Client: The target is an antibiotic biosynthesis monooxygenase from Pseudomonadota. Which site does my nanobody face?

Target: MALHVIASLYLKPEHAEAAEAELRSMVAKTRTEPGNRRYDLFREQDGSPNLHLYEIYDDQAAFDAHLASPYFGEFRVKSADWFAAPPVIKVLSGIDVAE

Starting nanobody: QVQLVESGGGLVQAGGSLRLSCAASGLDFSLYAMAWFRRAPGKEREFVAAINPYDGSTYYADSVKGRFTISRDHAKNTVSLQMNSLRPEDTAVYYCAAGQWPVESLIGRSDWYDYWGQGTRVTVSA

Structure prediction before any mutation:
């Protein structure tokens, strides 16, 4: 069963540009993962420094593989001081999802 | 410089209670998943309890559910583990850990936590 993930990153304003750049790199790498079906990055329209991702994986093992990747590990270390509030990660089952 | 310092360990008889505390400096607990792990003599480190920073959800190993309670105090930047109905098999060094990415499927894995205390010893006698 596909895993849907909504992630919200609440960045300090002074780190928002760097966070977006690192996440664009992660988007490119994540989309090459055999178990990743979608990895979309969003900013809010009102100029806030928050970034959001919508992700789809084949299953829990595919999501775990993404989290264990070296580039996610690097991002985790680099971003340690970037957040104004804790990241929010919601792992979801689809009810009515377009194909 | 991040430091996590555990306290409150000691010797206690079976059926007794202890309260462990973990004080942090150099990090804000409101931004981290906080967890307790333990290592019994001759065994690998095992998950005990965790608390999620964004919604306060708590997670427990099956062996401690109903007996242990994790809580945090934002004003003091501390996390605590209330341990009731202690058993000899609870004897271990207890470690506080902090991790920034509160992913439920990985919250029990020791390699998911970035910062660790040095541990406090709990001995439960029969």
């Amino acid at each position: 069963m596909a895993l849907h993930v909504i992630a919200s990153l609440y960045l300090k304003p002074e780190h928002a540009e760097a966070a977006e750049a690192e996440l664009r790199s992660m988007v490119a790498k994540t989309r090459t993962e055999p178990g990743n079906r979608r990895y979309d990055l969003f900013r809010e329209q009102d100029g806030s420094p928050n970034l959001h991702l919508y992700e789809i994986y084949d299953d829990q093992a595919a999501f775990d593989a993404h989290l264990a990747s070296p580039y996610f590990g690097e991002f985790r270390v680099k971003s340690a001081d970037w957040f104004a509030a804790p990241p929010v990660i919601k792992v979801l089952s689809g009810i009515d999802v377009a194909e | 410089q991040v430091q996590l310092v555990e306290s409150g360990g000691g010797l206690v008889q079976a059926g007794g209670s202890l309260r462990l505390s973990c004080a942090a400096s150099g990090l804000d607990f409101s931004l981290y998943a906080m967890a307790w792990f333990r290592r019994a003599p001759g065994k690998e480190r095992e998950f005990v309890a965790a608390i999620n920073p964004y919604d306060g959800s708590t997670y427990y190993a099956d062996s401690v559910k109903g007996r242990f309670t994790i809580s945090r105090d934002h004003a003091k930047n501390t996390v605590s583990l209330q341990m009731n109905s202690l058993r000899p098999e609870d004897t271990a060094v207890y470690y506080c850990a902090a991790g920034q990415w509160p992913v439920e499927s990985l919250i029990g894995r020791s390699d998911w936590y970035d910062y660790w205390g040095q541990g406090t010893r709990v001995t439960v006698s029969a």

Consultant: A largely hydrophobic surface where target helices, bearing F63, L67, F72 and F75, meet the loop from A80 to P87 and the strand bearing I89. Target D64 and R76 add charges. Every structure and outcome here is computed, not measured. Numbering is sequential along each chain, without an antibody scheme.

Client: How does the nanobody sit initially?

Consultant: Its third binding loop, CDR3, supplies most contacts, with W101 among the target's aromatic rings. L31 in CDR1 and P53 in CDR2 rest on target P86.

Client: What does S30->N + Q100->R + W112->F do?

Consultant: This mutant is predicted to bind worse. Originally, S30 grazes target P86, Q100 hydrogen-bonds to the backbone of target A80, and W112 lies against target F72 and R76. The mutant cannot be placed reliably, so its contacts offer no explanation.

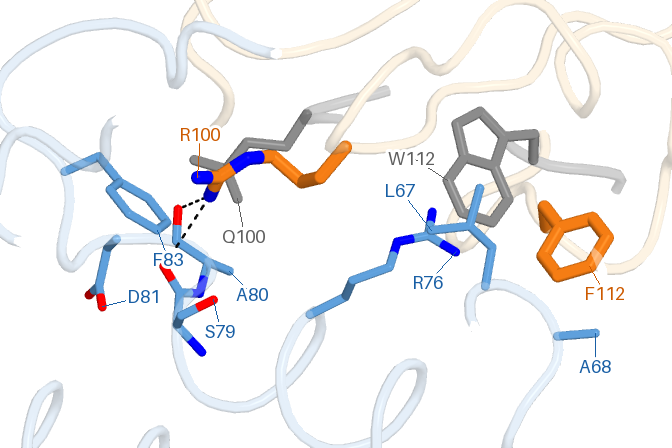
Q100->R + W112->F near target L67, R76 and A80, with old side chains gray, new ones orange and target residues blue. In every panel, a dashed line is a polar contact in that particular model; a bond that most other predictions lack is treated as absent in the text.

Client: And S30->N + Q100->R + V103->F?

Consultant: Again a predicted loss. V103 originally touches target F63 and L67, but the new arrangement is uncertain. The mutations shared with the previous mutant are suspects, though neither is isolated.

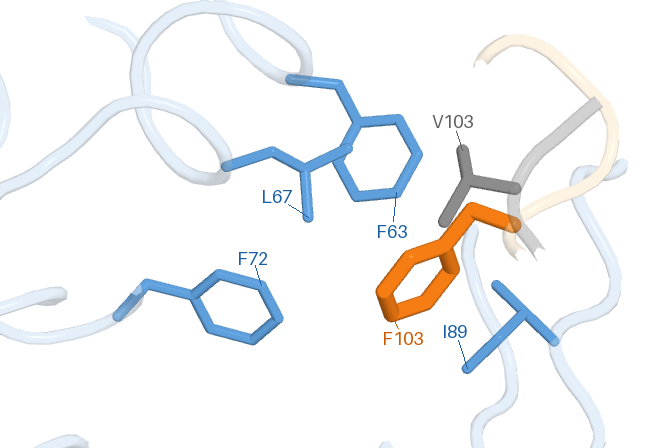
V103->F laid onto the earlier pose, near target F63, L67, F72 and I89.

Client: What about W101->F + P102->F + V103->I?

Consultant: A large predicted gain, making this the incumbent, the design that subsequent mutations build on. F101 keeps tryptophan's hydrophobic neighbors except target L9. F102 brushes target I89, where proline brushed P87. I103, a carbon larger than valine, keeps target F63 and L67 and also reaches I89. Q100 gains a hydrogen bond to the backbone of target S79, while Y54 and S105 lose theirs to the target. A better CDR3 fit seems plausible, but this mutant alone cannot apportion credit.

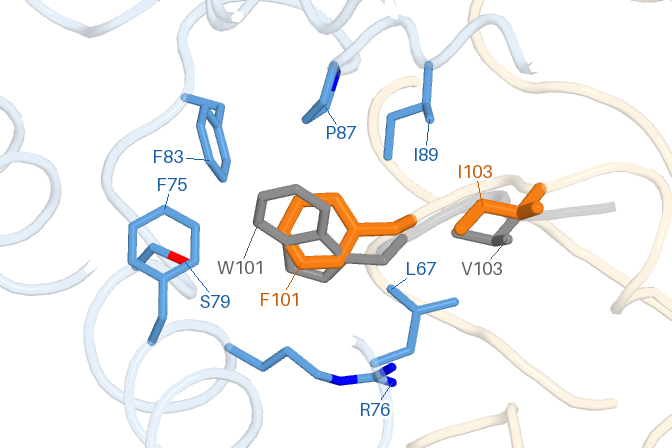
W101->F + V103->I among target L67, F75, F83 and I89.

Client: How does P53->V + F101->E + W112->E fare?

Consultant: It is far less likely to bind, by the model, and has no dependable pose. Incumbent F101 nestles against target F75 and F83, and W112 against target L67 and R76. Replacing those rings with charged groups probably sacrifices packing, although V53 may contribute.

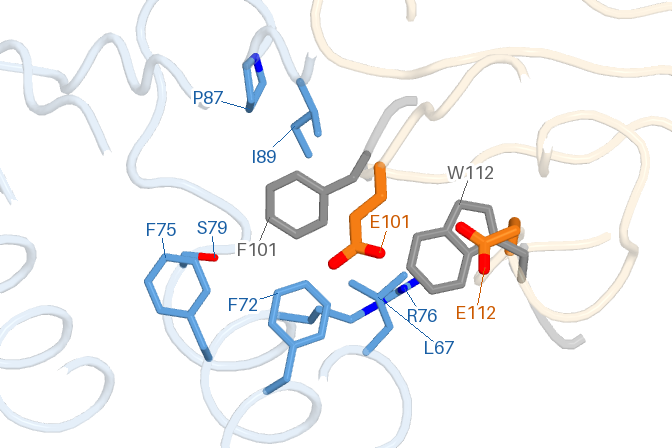
F101->E + W112->E laid onto the earlier pose, near target L67, F75 and R76.

Client: And S30->V + P53->W + S105->Y?

Consultant: It is predicted to bind much worse. Positions 30 and 53 leave target P86, and the nanobody sits differently. S105 only skimmed target Q60, whereas Y105 lies against target R76, S79, A80 and F83, hydrogen-bonding to S79. These new contacts apparently cannot replace the old arrangement.

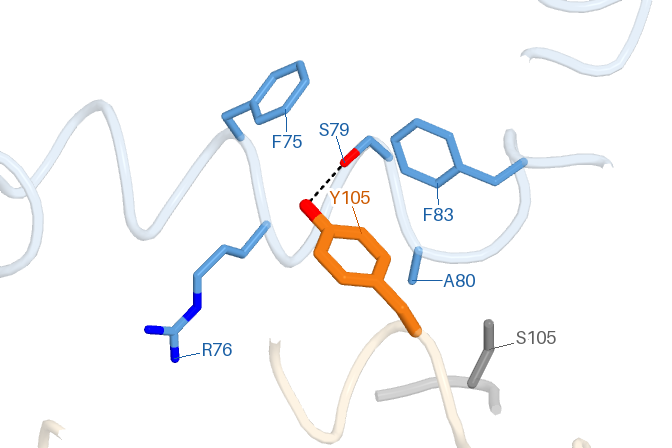
S105->Y near target R76, S79, A80 and F83, with the old binder laid onto the new pose.

Client: What about P53->L alone?

Consultant: A predicted loss. Proline rests on target P86, but leucine finds no lasting partner. Contacts shift elsewhere too, with Y54 moving from target V88 to P86. The compact, rigid proline may help seat CDR2.

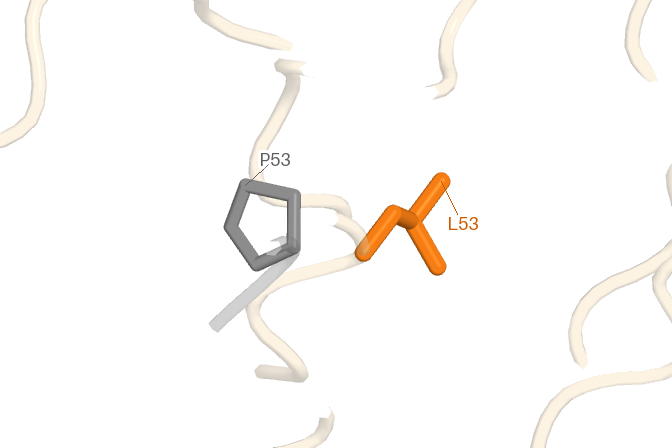
P53->L, with the old binder laid onto the new pose.

Client: What happens with W112->Y?

Consultant: It is predicted to bind worse. Tryptophan spans target L67 and R76, and its backbone hydrogen-bonds to that arginine. Tyrosine merely grazes R76, suggesting that a single ring covers too little of this surface.

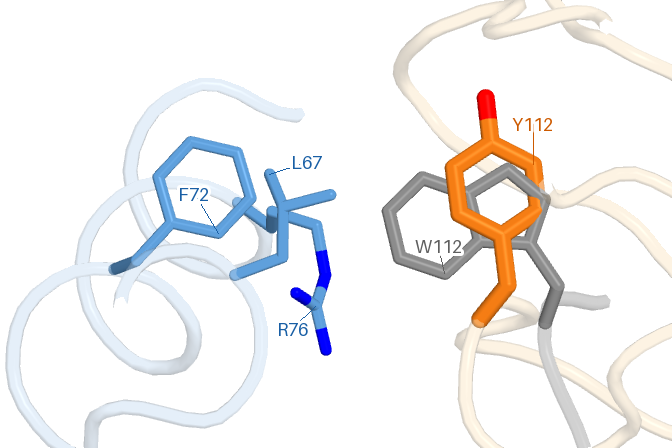
W112->Y beside target L67, F72 and R76.

Client: And the reversal F101->W?

Consultant: A large predicted loss. Tryptophan regains target L9, while Q100's hydrogen bond moves from the backbone of target S79 to that of A80. This isolates phenylalanine as preferable in this background despite touching less, perhaps because the bigger ring displaces its neighbor.

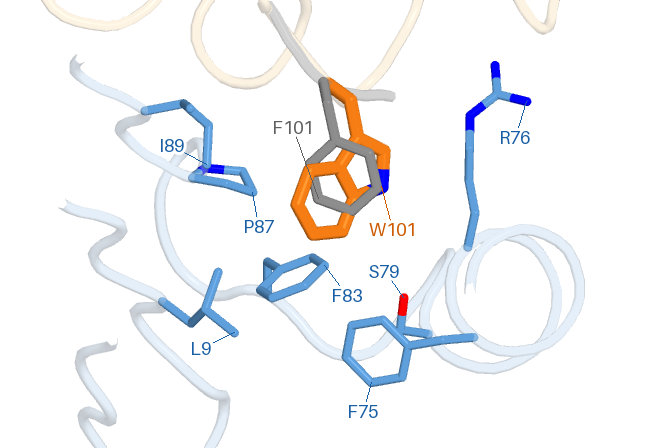
F101->W among target L9, F75, S79 and F83.

Client: What does Q100->F do?

Consultant: The model makes it much less likely to bind, with no trustworthy placement. Glutamine lies against target F83 and hydrogen-bonds to both the backbone and side chain of target S79. A phenyl ring cannot make those bonds, which may explain the result.

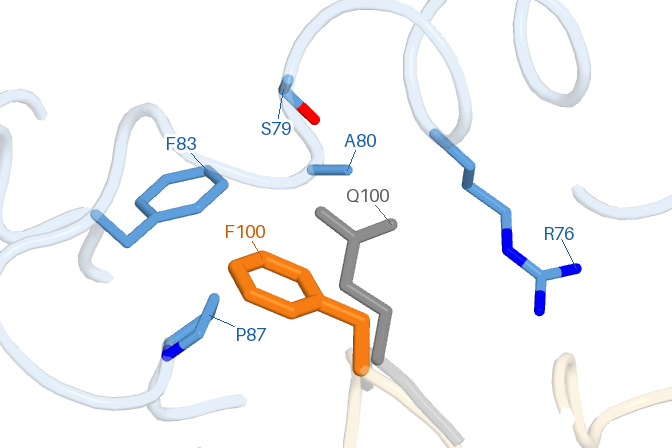
Q100->F near target S79, A80 and F83.

Client: And S30->N + F101->W + I103->F?

Consultant: This one is predicted to bind worse. N30, like serine, just brushes target P86. W101 adds target L9 and F103 adds target F72, yet Q100 again loses its backbone partner at target S79. That echoes W101 alone, though the effects are mixed together here.

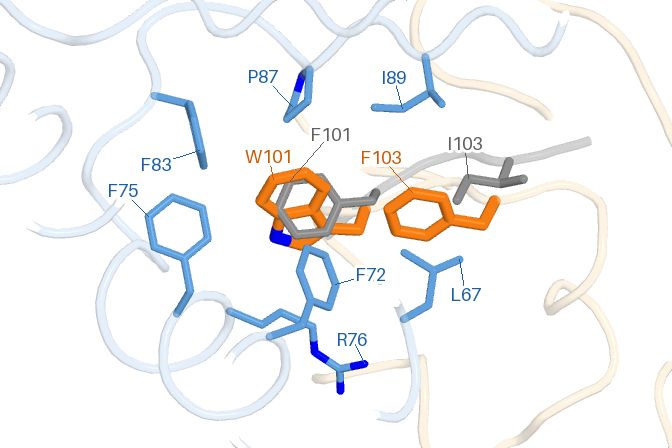
F101->W + I103->F among target L67, F72, F83 and I89.

Client: How about G99->Q?

Consultant: It is predicted to bind better and becomes the incumbent. Glycine has no stable target contact, and glutamine only brushes target R76. Meanwhile Y54 settles against target P86 and P87, hydrogen-bonding to the latter's backbone, although F101 loses target F72 and W112 its bond to target R76. The benefit may be indirect, since replacing flexible glycine can restrict a loop's shape.

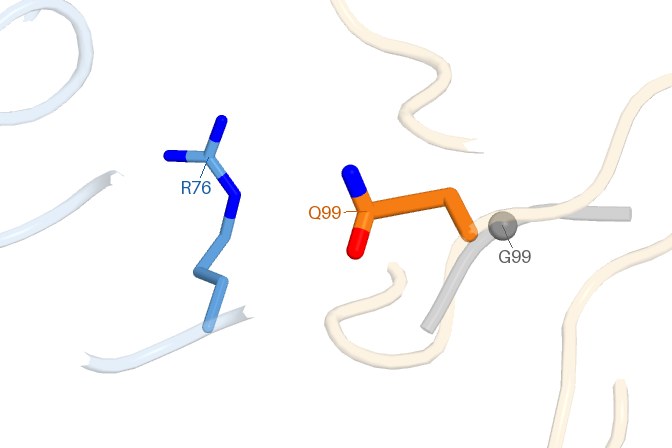
G99->Q beside target R76.

Client: What about Q100->V + I103->F + W112->F?

Consultant: A large predicted loss. V100 gives up the bond to target S79 and trades target F83 and P87 for R76 and A80. F103 gains target F72, but F112 keeps only target L67, and R109's salt bridge to target D64 disappears. No single mutation can be blamed.

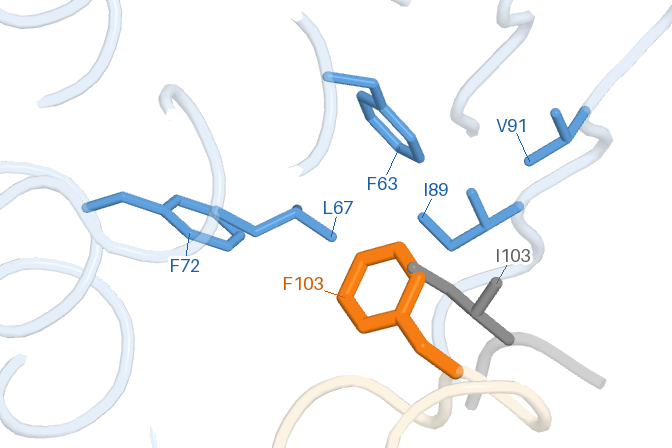
I103->F among target F63, L67, F72 and I89.

Client: And Q100->T by itself?

Consultant: It is far less likely to bind, by the model. Threonine retains target F83 and P87 but lacks the hydrogen bond to target S79, and Y54 loses target P86 and P87. Polarity alone seems insufficient; glutamine's reach probably matters.

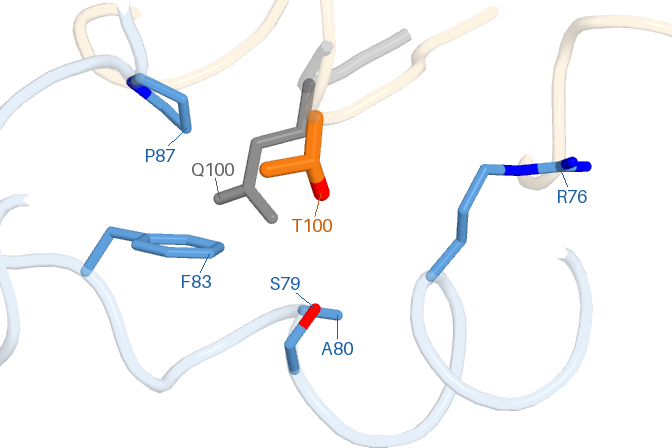
Q100->T near target S79, F83 and P87.

Client: What comes of L31->R + P53->L + S110->P?

Consultant: Predicted binding is much worse. L31 lies on target A85 and P86; arginine hydrogen-bonds to the backbone of target F83 but brings its positive charge near target K12. L53 loses target P86, and position 110 has no steady partner either way. Repulsion may compound the loss seen with L53 alone.

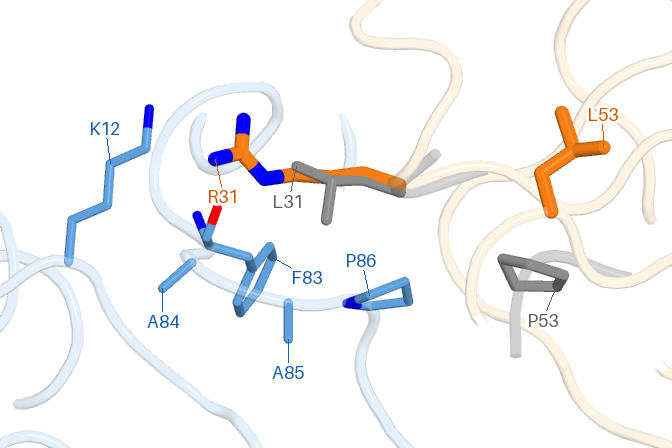
L31->R + P53->L with target K12, F83 and P86.

Client: And D114->W?

Consultant: That is a predicted loss. Aspartate forms a salt bridge with target R76. Tryptophan touches target R76 and V77 but cannot pair charges, and Y54 also loses target P86 and P87. Extra surface seems a poor exchange for the salt bridge.

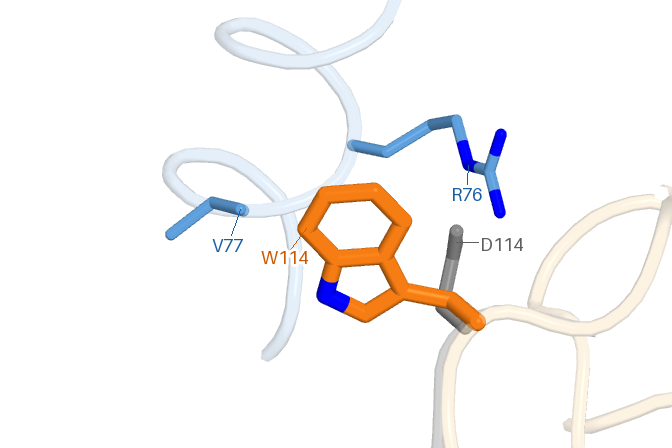
D114->W beside target R76 and V77.

Client: How does S30->F + I103->P + R109->D do?

Consultant: It is predicted to bind far worse. F30 loses serine's light touch on target P86, and P103 keeps target I89 but loses F63 and L67. D109 forfeits the salt bridge to target D64, whose charge it now shares. Both packing and charge plausibly contribute.

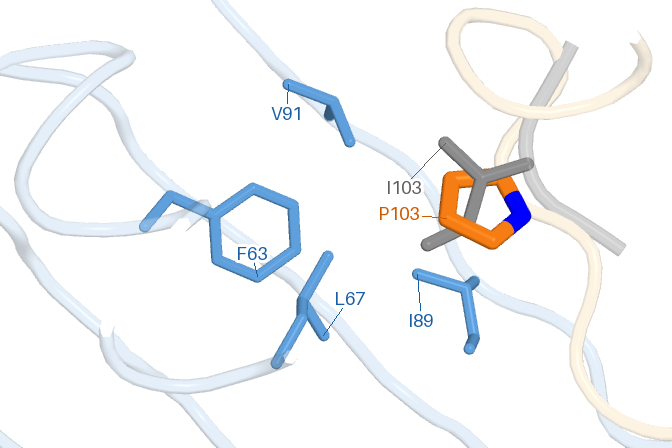
I103->P near target F63, L67 and I89.

Client: What about L31->Y + I103->W + W112->V?

Consultant: A large predicted loss, with no reliable pose. Tryptophan might crowd I103's place against target F63, L67 and I89, while valine probably cannot span target L67, F72 and R76 as W112 does. Both ideas are inferred from the old contacts.

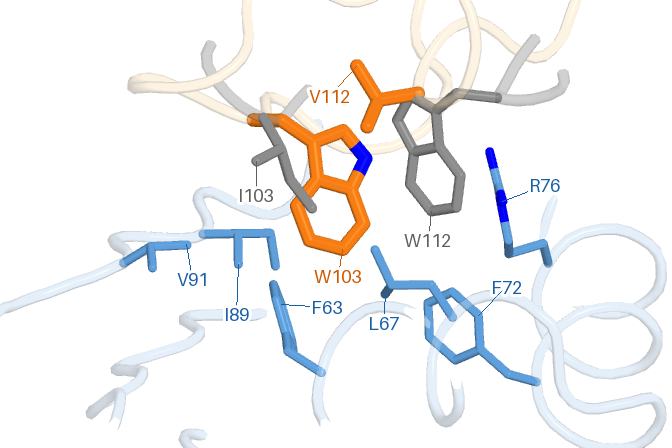
I103->W + W112->V near target F63, L67, F72 and R76.

Client: And L31->Y + P53->F + I103->Y?

Consultant: Binding is much less likely, by the model. Aromatic rings replace smaller side chains at both the target's P86 loop and its F63 patch. Crowding is possible, but the placement is too uncertain to show it.

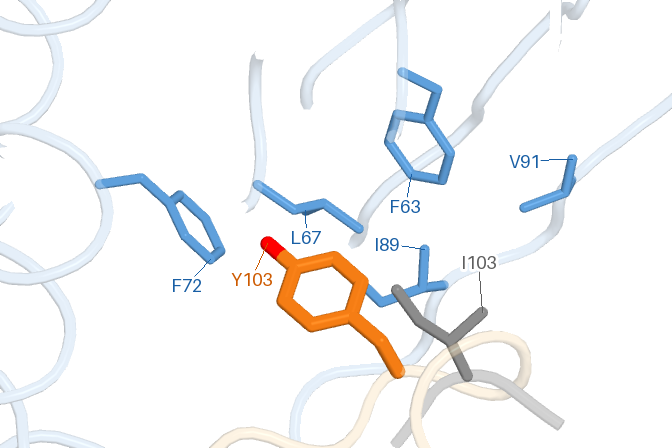
I103->Y near target F63, L67 and I89.

Client: What does Y115->W do?

Consultant: It brings a large predicted loss. Tyrosine lightly touches target R76, V77 and A80, whereas tryptophan presses on A80. Q100 switches from the backbone of target S79 to its side chain and the backbone of R76, and both Q100 and Y54 lose target P87. Bulk at the edge may disturb the central contacts.

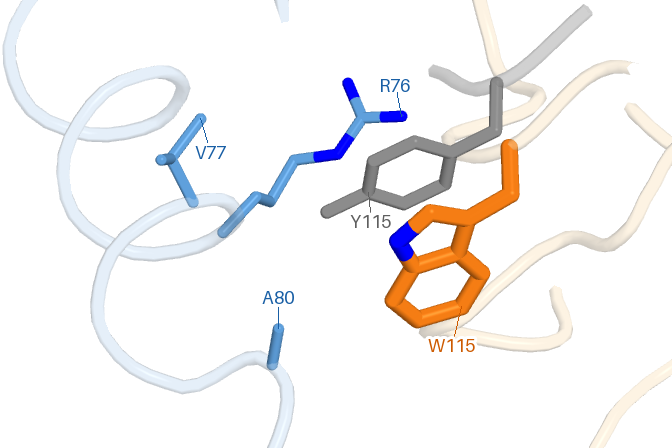
Y115->W beside target R76, V77 and A80.

Client: Which design comes out best overall?

Consultant: The incumbent carrying G99->Q + W101->F + P102->F + V103->I. It is predicted to bind far better than the start, with moderate confidence in its modelled interface.

Final nanobody: QVQLVESGGGLVQAGGSLRLSCAASGLDFSLYAMAWFRRAPGKEREFVAAINPYDGSTYYADSVKGRFTISRDHAKNTVSLQMNSLRPEDTAVYYCAAQQFFIESLIGRSDWYDYWGQGTRVTVSA

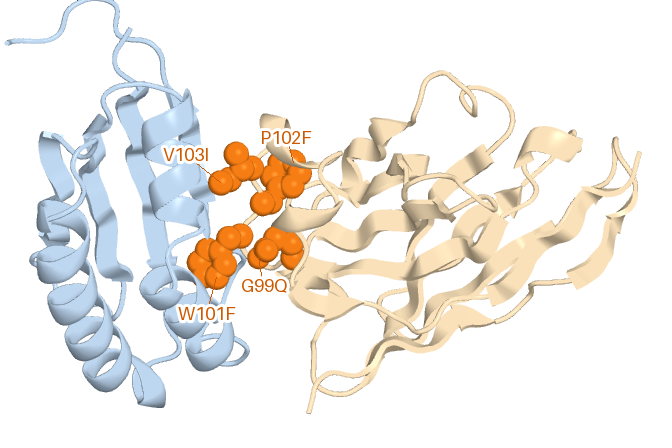
The final complex, with the target pale blue, the binder pale orange and side chains that differ from the start as orange spheres.

Client: So what does this target want from a binder?

Consultant: The predictions favor a hydrophobic center of well-matched sizes: phenylalanine at 101 against target F75, F83, P87 and I89, isoleucine at 103 against target F63, L67 and I89, and broad tryptophan at 112 across target L67, F72 and R76. Isoleucine's contribution is never isolated, nor is that of F102.

Around that center, they favor glutamine at 100 reaching the backbone of target S79, glutamine over glycine at 99, and complementary charges: D114 for target R76 and, less certainly, R109 for target D64. L31, P53 and Y54 cover the target loop around P86.

They disfavor tryptophan at 101 or 115, a smaller ring at 112, and replacing Q100 or P53. Combined mutants also caution against acids in the hydrophobic center and positive charge near target K12. Above all, avoid adding bulk that wins a contact while disrupting the existing fit.